# A minibinder on the edge of a pentapeptide repeat protein

The binder covers a patch near the C-terminus of a pentapeptide repeat protein from Pseudomonadota. Short strands and loops there offer backbone groups for hydrogen bonding around a cluster of phenylalanines, with charged residues at the margins.

Target sequence: MQKISQGDLEANLAAQAQGEACDLSNADLSAILWNGLDLSGTTIALSLIRDAHFSAGQVLHGCCWIGNRIENCVFASISISKSEMLDCEFNGCAMEAMQLFRADLSGTLFSSCRFVDVDFSQATMIRVGFENCIFVQTRLTKDLLFTGTGDFVFSAGELVSPDR

Starting binder: QNPKWEIAITVDSEDIAEEVADVMAEEIEEQLPDAEVEVEVEEDEDGDEETYIGYIDIDSPKKEVKISRETLSEAMEKGADVETNPR

The predicted pose of the binder on its target:
């Protein structure tokens, strides 16, 4: 796995935005600062993404992310609508208020993740695995064909109003 | 003060909503013997379809509950969506 510099990543993303077939594959992206990057329509495969914060204002529409390891990342108020995140592994991630309209998460494993205000019924979830995950204000659909081991943990979250 | 929250089971059958909610409530009561757990099934009047919601209301000093993978899988095979809400 090759370590990729910030400058090389940004050059690759610019090339992809111009329609060039410069996808990121088998890359160590653990040193990348993701803040402010436009990732829509990007292709990233078999790569490592770690310690990233994807904040409001970043859009990951129409991405093709395949077989990636995504570790200790935060996705806060992010849309991945119409994206494919296939056969990925999310480990230790926090996902809050995400938009998943027509996303395809098939074959992806979520390990030690926390979900807050996420509606999985918006996405294709074939063979999606959950292990040691916590679900807060989160909907799991009857169409979910899940894998993995262990029980599902549901949580009240941090603050619960007695009057609702 | 204890958090007050619920697990909600949404499905197209009142009997299934009750059955699934009762099974989940039993699992919760076994984990949290000091909790107050109440089941209530209501028709969802906001949709164009006849759907039913089984509410499992939880009042416990613990903020987390585990539902077994087998129980959740059976609920979904019977057509139920599962979510959590503050109460």
């Amino acid at each position: 796995m090759q370590k990729i510099s910030q400058g090389d990543l940004e050059a690759n993303l610019a090339a992809q935005a111009q329609g060039e077939a410069c996808d990121l594959s088998n890359a160590d992206l653990s040193a990348i600062l993701w803040n402010g990057l436009d990732l829509s329509g990007t292709t990233i495969a078999l790569s490592l993404i770690r310690d990233a914060h994807f904040s409001a204002g970043q859009v990951l529409h129409g991405c093709c992310w395949i077989g990636n390891r995504i570790e200790n990342c935060v996705f806060a108020s992010i849309s991945i609508s119409k994206s494919e995140m296939l056969d990925c592994e999310f480990n230790g991630c926090a996902m809050e208020a995400m938009q998943l309209f027509r996303a395809d998460l098939s074959g992806t494993l979520f390990s030690s993740c926390r979900f807050v205000d996420v509606d999985f019924s918006q996405a294709t979830m074939i063979r999606v695995g959950f292990e040691n995950c916590i679900f807060v204000q989160t909907r799991l659909t009857k169409d979910l064909l899940f894998t993995g081991t262990g029980d599902f943990v549901f949580s009240a979250g941090e603050l619960v109003s007695p009057d609702r | 003060q204890n958090p007050k929250w619920e697990i909600a089971i949404t499905v197209d059958s009142e009997d299934i909503a009750e059955e699934v909610a009762d099974v989940m409530a039993e699992e919760i009561e076994e984990q949290l013997p000091d909790a107050e757990v109440e089941v209530e099934v209501e028709e969802d009047e906001d949709g164009d379809e006849e759907t039913y919601i089984g509410y499992i209301d939880i009042d416990s000093p613990k903020k987390e509950v585990k539902i077994s993978r087998e129980t959740l899988s059976e609920a979904m095979e019977k057509g139920a969506d599962v979510e959590t809400n503050p109460r």

The binder has 87 residues, and every residue numbered 130 or above belongs to the target. Binder strand 4 pairs with the backbone around Phe154, and strand 5 with the backbone at Leu140. Strand 1 helps cover Phe154, while helix 2 lies over Phe146 and Phe152.

All structures and outcomes here are computed, and none is measured. Each mutant is made from and compared with the template, the best design up to that point, which changes only when a mutant surpasses it.

## Tryptophan 5 to arginine, serine 68 to alanine

For the binder carrying these mutations, predicted association is strongly disfavored relative to the template. Trp5, in strand 1, lies against Phe154, Ser155 and Ala156, whereas loop residue Ser68 only grazes Asp151. The mutant cannot be placed reliably. Replacing an aromatic cover with a charge is the likelier cause, though neither mutation is tested alone.

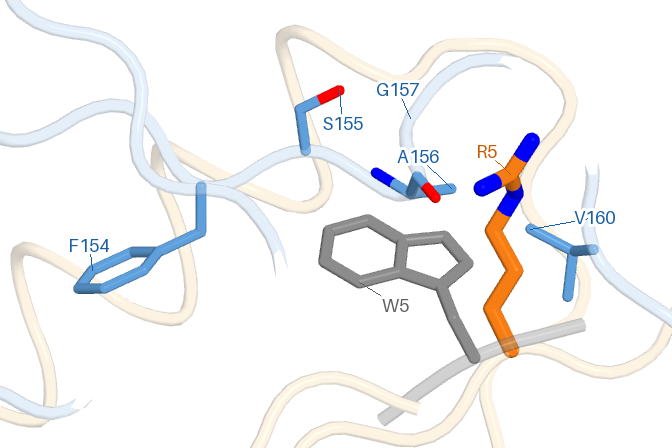
Tryptophan 5 to arginine, overlaid on the template's pose near Phe154, Ser155 and Ala156, with the old side chain gray, the new orange and target residues blue. Throughout, dashed lines are the polar contacts of just the one model drawn; the discussion ignores those that don't recur across predictions.

## Lysine 4 to tryptophan, isoleucine 67 to leucine, arginine 87 to lysine

Modeling suggests that, upon these mutations, the binder loses much of its affinity. Positions 4 and 87 make little or no target contact. In its loop, Leu67 keeps isoleucine's backbone hydrogen bond with Phe152 and its contact with Phe154. Ser73 leaves Phe146, but the contacts hardly explain so large a loss.

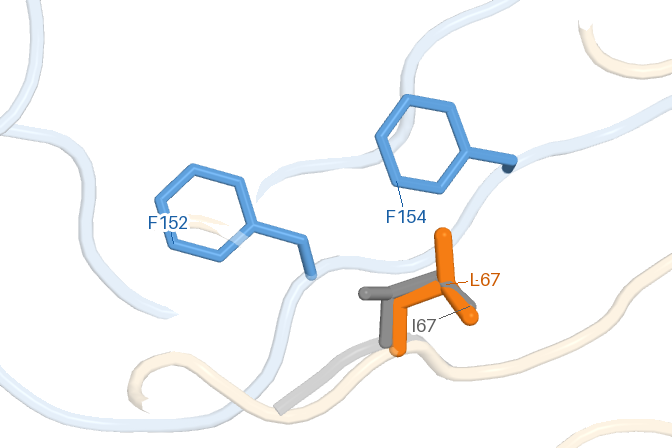
Isoleucine 67 to leucine, beside target Phe152 and Phe154.

## Lysine 4 to glutamate, isoleucine 7 to valine, methionine 76 to serine

Owing to these mutations, the modeled complex weakens. Met76 reaches from helix 2 to Leu140, Thr141, Lys142, Leu144 and Phe146. Serine hydrogen-bonds to the Lys142 backbone but covers less of this patch, and Asp81 loses its salt bridge with Lys142. Val7 scarcely reaches Phe154, and position 4 stays outside the interface. Reduced nonpolar burial is a plausible cause.

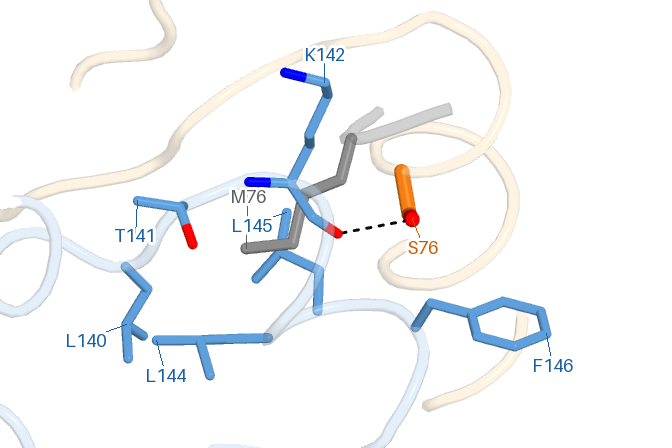
Methionine 76 to serine, among target Leu140, Lys142, Leu144 and Phe146.

## Lysine 63 to proline, glutamate 64 to aspartate

With these mutations in place, the target is predicted to be engaged better than by the template. Pro63 keeps the backbone hydrogen bond with Ala156 but drops the one to Ser155. Asp64 now bonds to Ser155 while still touching Val153, and Val65 settles against Phe154. Proline may stiffen the loop entering strand 4, although its share cannot be separated. Both mutations are carried forward.

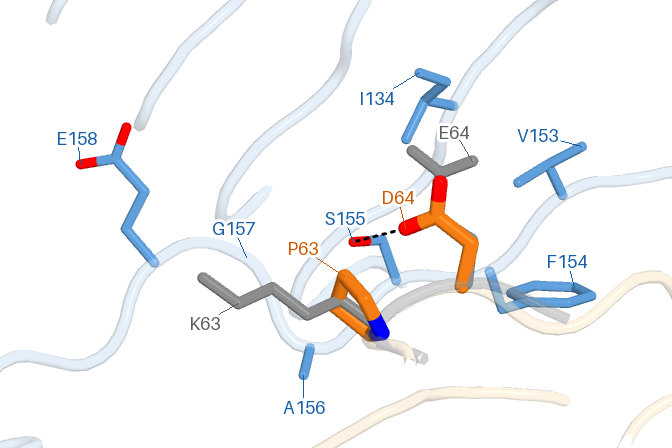
Lysine 63 to proline and glutamate 64 to aspartate, along target Val153, Ser155 and Ala156.

## Isoleucine 67 to aspartate, arginine 69 to serine, valine 82 to alanine

For this mutant, predicted binding goes down sharply, and no dependable arrangement emerges. In the template, Arg69 of helix 2 hydrogen-bonds to the backbone of Phe130 and of the loop from Thr147 to Gly150, a span serine is too short to match. Asp67 would bring a charge against Phe154, and Ala82 trims a strand residue paired with Leu140. Any of these could contribute.

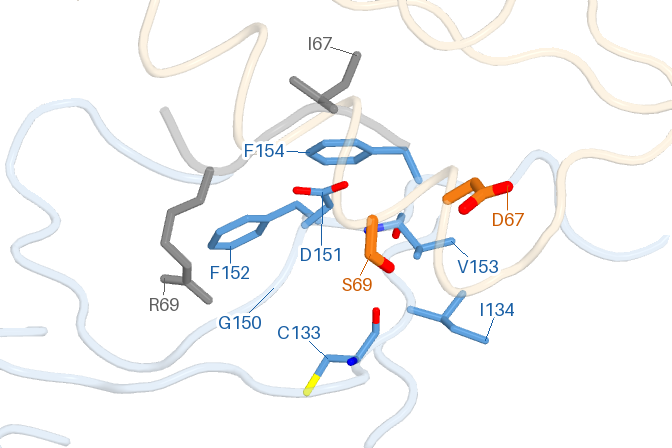
Arginine 69 to serine and isoleucine 67 to aspartate, overlaid on the template's pose near Gly150, Phe152 and Phe154.

## Isoleucine 7 to valine, serine 73 to glycine, alanine 80 to proline

For the binder carrying this set, computed association is heavily disfavored, with no trustworthy placement. The original residues only brush the target: Ile7 at Phe154, Ser73 at Phe146, and Ala80 at Thr141 and Lys142. The cause may instead be conformational, since glycine can loosen helix 2 and proline restricts the following loop.

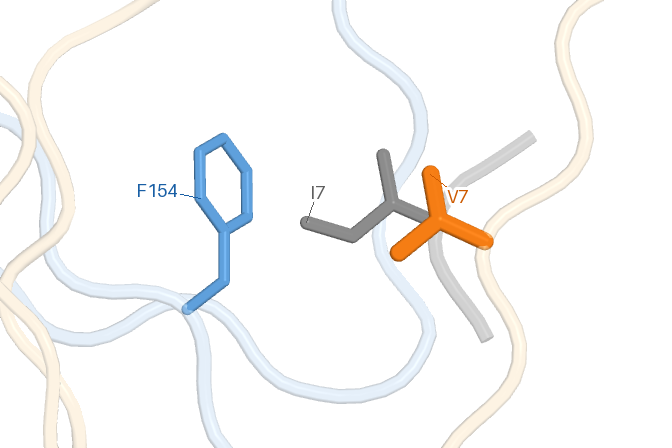
Isoleucine 7 to valine, overlaid on the template's pose beside target Phe154.

## Arginine 69 to leucine, aspartate 81 to serine, proline 86 to aspartate

Modeling suggests a large loss of affinity upon these mutations. Leu69 touches Phe146 and Phe152 but cannot supply arginine's hydrogen bonds. In strand 5, Ser81 gives up the salt bridges with Arg139 and Lys142. A new hydrogen bond from Asp86 to Gln137 apparently cannot offset the missing polar anchors.

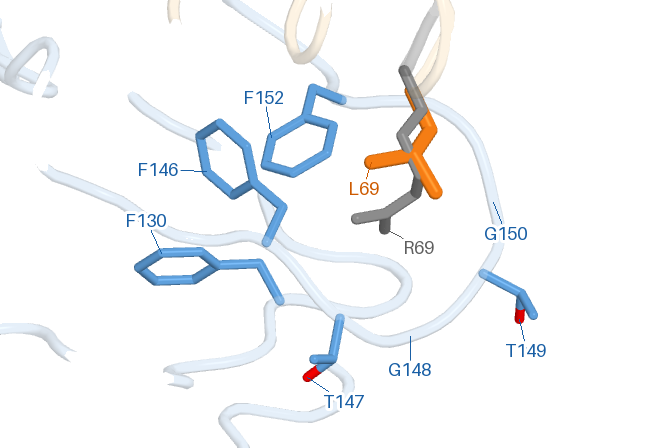
Arginine 69 to leucine, near target Phe130, Phe152 and the loop from Phe146 to Gly150.

## Glutamine 1 to leucine, valine 65 to methionine

Owing to this pair, the predicted complex weakens greatly. Position 1 has no lasting target contact. Met65 keeps the backbone hydrogen bond with Phe154 but loses valine's packing against it. A β-branched residue probably supports strand 4 better than flexible methionine.

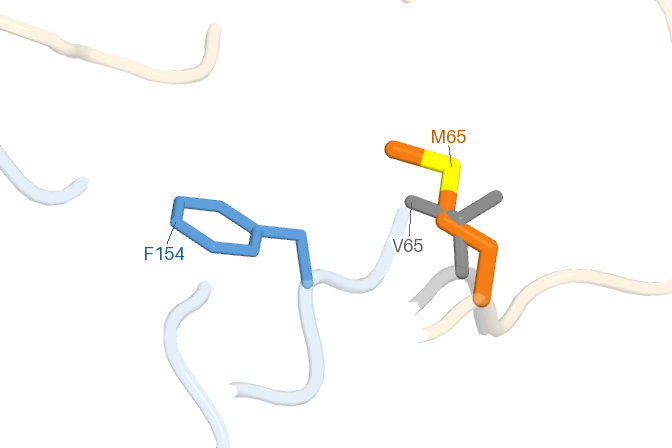
Valine 65 to methionine, beside target Phe154.

## Proline 63 to alanine, leucine 72 to phenylalanine

With both in place, modeled engagement is far worse than the template's. Ala63 retains the backbone bond with Ala156. In helix 2, Leu72 touches Phe152, while phenylalanine also reaches Phe146, Phe154 and Leu159. However, Arg69 exchanges its backbone partners Phe130 and Thr147 for Phe146, and Trp5 leaves Ser155. The ring may displace its neighbors, and losing proline may loosen the loop.

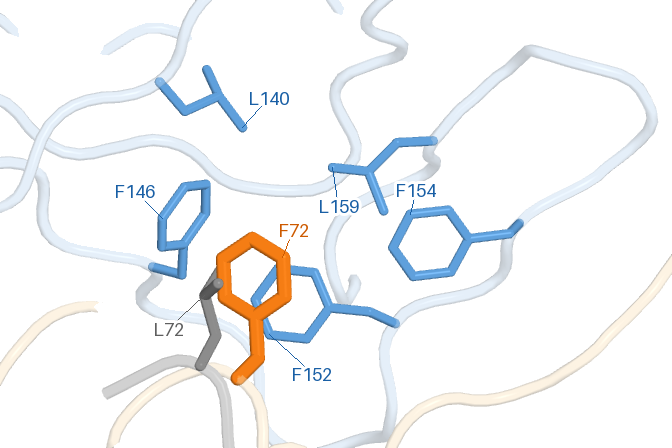
Leucine 72 to phenylalanine, among target Phe146, Phe152, Phe154 and Leu159.

## Isoleucine 67 to methionine, threonine 84 to isoleucine, proline 86 to arginine

For this mutant, predicted binding goes up. Met67 preserves the contacts with Phe152 and Phe154. In strand 5, Ile84 pairs with the backbone of Gln137 as well as Thr138, and offers Phe154 a more hydrophobic neighbor than threonine. Arg86 keeps proline's contact with Gln137 and adds hydrogen bonds to the backbones of Ala156 and Glu158. Better burial and strand pairing may both contribute. All three mutations join the template.

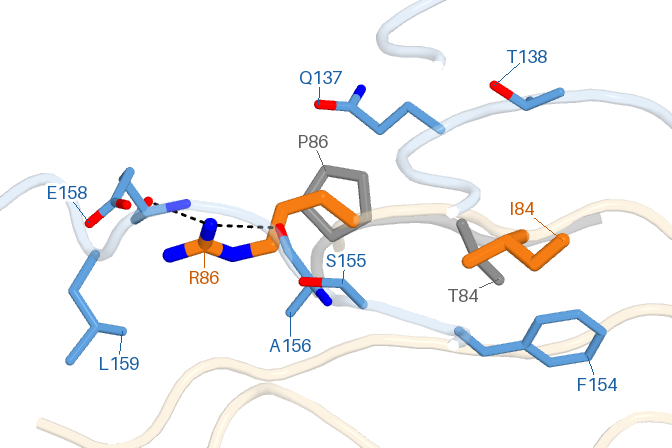
Threonine 84 to isoleucine and proline 86 to arginine, near target Gln137, Thr138, Phe154, Ala156 and Glu158.

## Lysine 66 to histidine, valine 82 to tyrosine

For the binder carrying this pair, predicted association is strongly disfavored, and its position becomes uncertain. Lys66, in strand 4, forms a salt bridge with Asp151 that mostly neutral histidine would struggle to keep. Val82 pairs with Leu140 and rests against Phe154, where tyrosine may be too large.

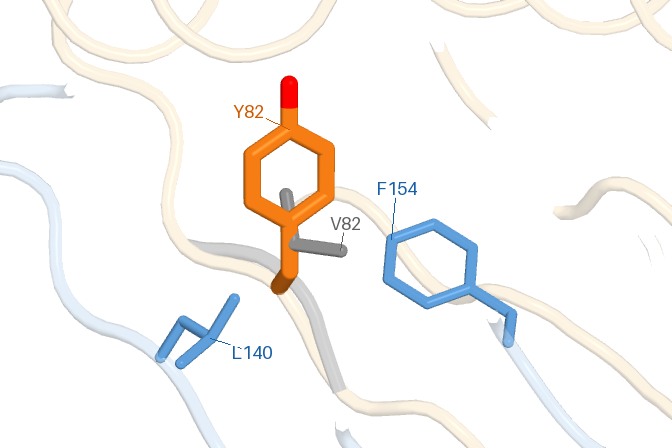
Valine 82 to tyrosine, beside target Leu140 and Phe154.

## Tryptophan 5 to phenylalanine, proline 63 to phenylalanine, leucine 72 to valine

Modeling suggests that these mutations cost much of the affinity, and it yields no reliable complex. Trp5 covers Phe154 through Ala156, and Leu72 now meets Phe146, Phe152 and Phe154. Smaller side chains may leave gaps at both sites, while Phe63 removes proline's restraint on the loop.

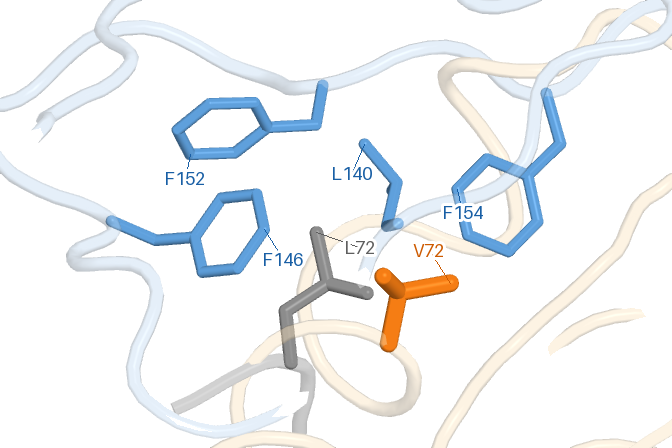
Leucine 72 to valine, overlaid on the template's pose among Phe146, Phe152 and Phe154.

## Proline 63 to glycine, methionine 67 to leucine

Owing to these loop mutations, the computed complex weakens severely and has no well-defined geometry. The template's backbone bonds from these positions to Ala156 and Phe152 need no particular side chain. Glycine may nevertheless add too much freedom, and leucine may fit Phe154 less well than methionine.

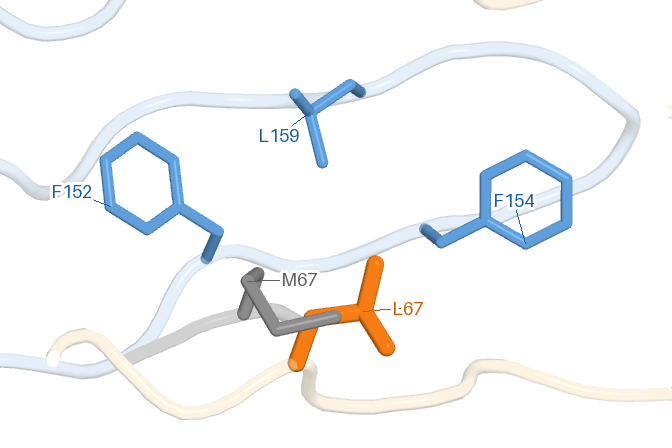
Methionine 67 to leucine, near target Phe152, Phe154 and Leu159.

## Lysine 66 to arginine, leucine 72 to tyrosine

With this pair in place, the target is expected to be engaged far worse than by the template. Arg66 keeps the charge but abandons Asp151 for Val153. Tyr72 trades Phe154 for Leu140, which Met76 no longer touches. The lost salt bridge and crowding beneath helix 2 are both plausible causes.

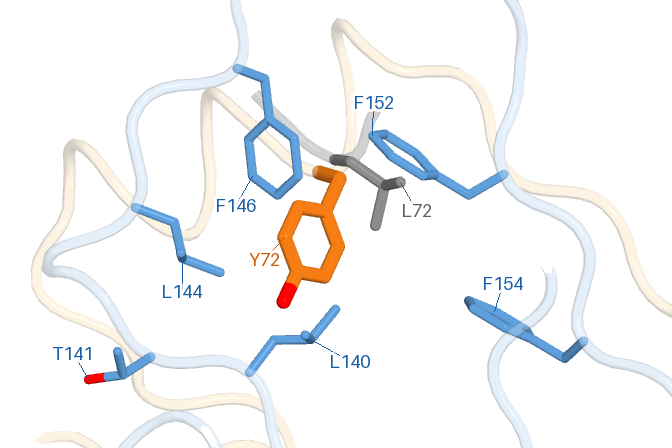
Leucine 72 to tyrosine, among target Leu140, Phe146, Phe152 and Phe154.

## Methionine 67 to leucine, methionine 76 to glutamate

For this mutant, predicted binding drops steeply, leaving no credible bound structure. Glu76 would put a carboxylate where methionine meets Leu140 and Phe146, probably at a desolvation cost despite nearby Lys142. Leucine at 67, beside Phe154, again accompanies a large loss, though always alongside other mutations.

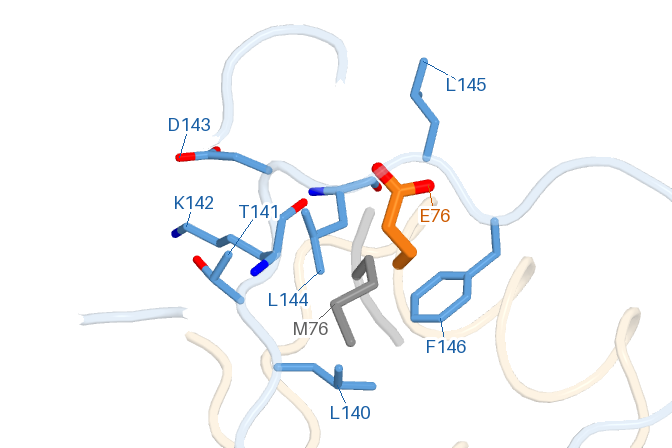
Methionine 76 to glutamate, among target Leu140, Thr141, Lys142 and Phe146.

## Proline 3 to threonine, aspartate 64 to glycine

For the binder carrying these mutations, predicted association is favored over the template. In strand 1, Pro3 lies against Ala156 and Leu159, whereas threonine only skims Ala156. Gly64 gives up aspartate's Val153 contact and Ser155 hydrogen bond, while the Pro63 backbone gains a bond to Ser155. Contacts are mostly lost, so they do not explain the gain; a more relaxed backbone is one possibility. Both mutations are kept.

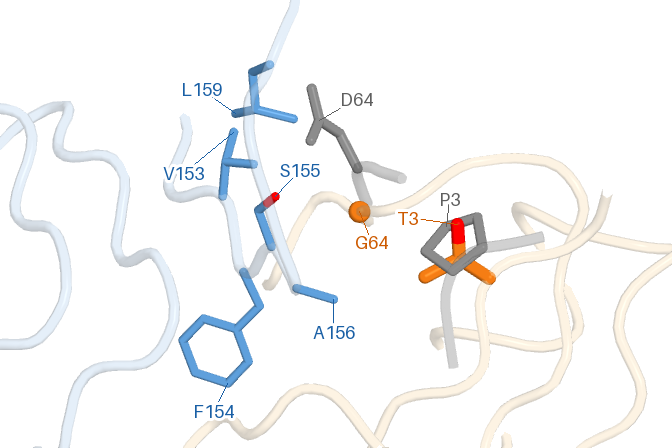
Aspartate 64 to glycine and proline 3 to threonine, near target Val153, Ser155, Ala156 and Leu159.

## The resulting binder

This last mutant is the best overall and is predicted to bind far better than the starting design. It carries Thr3, Pro63, Gly64, Met67, Ile84 and Arg86.

Final sequence: QNTKWEIAITVDSEDIAEEVADVMAEEIEEQLPDAEVEVEVEEDEDGDEETYIGYIDIDSPKPGVKMSRETLSEAMEKGADVEINRR

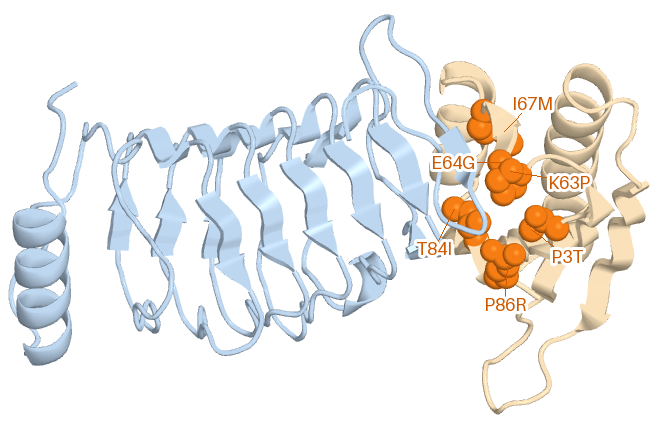
The final complex, with the target pale blue, the binder pale orange and side chains that differ from the start as orange spheres.

## What the target wants

Because every mutant combines mutations, preferences at single positions are inferences. The predictions favor backbone pairing along both target segments, through binder positions 63, 65 and 67 on one side and 80, 82 and 84 on the other. Proline suits 63, while 64 can do without a side chain. The β-branched Val65, Val82 and Ile84 suit the strands.

Over the phenylalanines, the predictions favor closely fitted hydrophobic residues: tryptophan at 5, isoleucine at 7, methionine or isoleucine at 67, leucine at 72 and methionine at 76. At the rim they favor Lys66 opposite Asp151, Arg69 against the loop backbone around Gly148, and Asp81 and Glu83 opposite Arg139. Arginine is accommodated at 86, beside Ala156.

They disfavor charges in the hydrophobic center, aromatic rings at 72 or 82, leucine at 67, smaller side chains at 5, 7, 72 or 76, and removal of the polar anchors at the rim.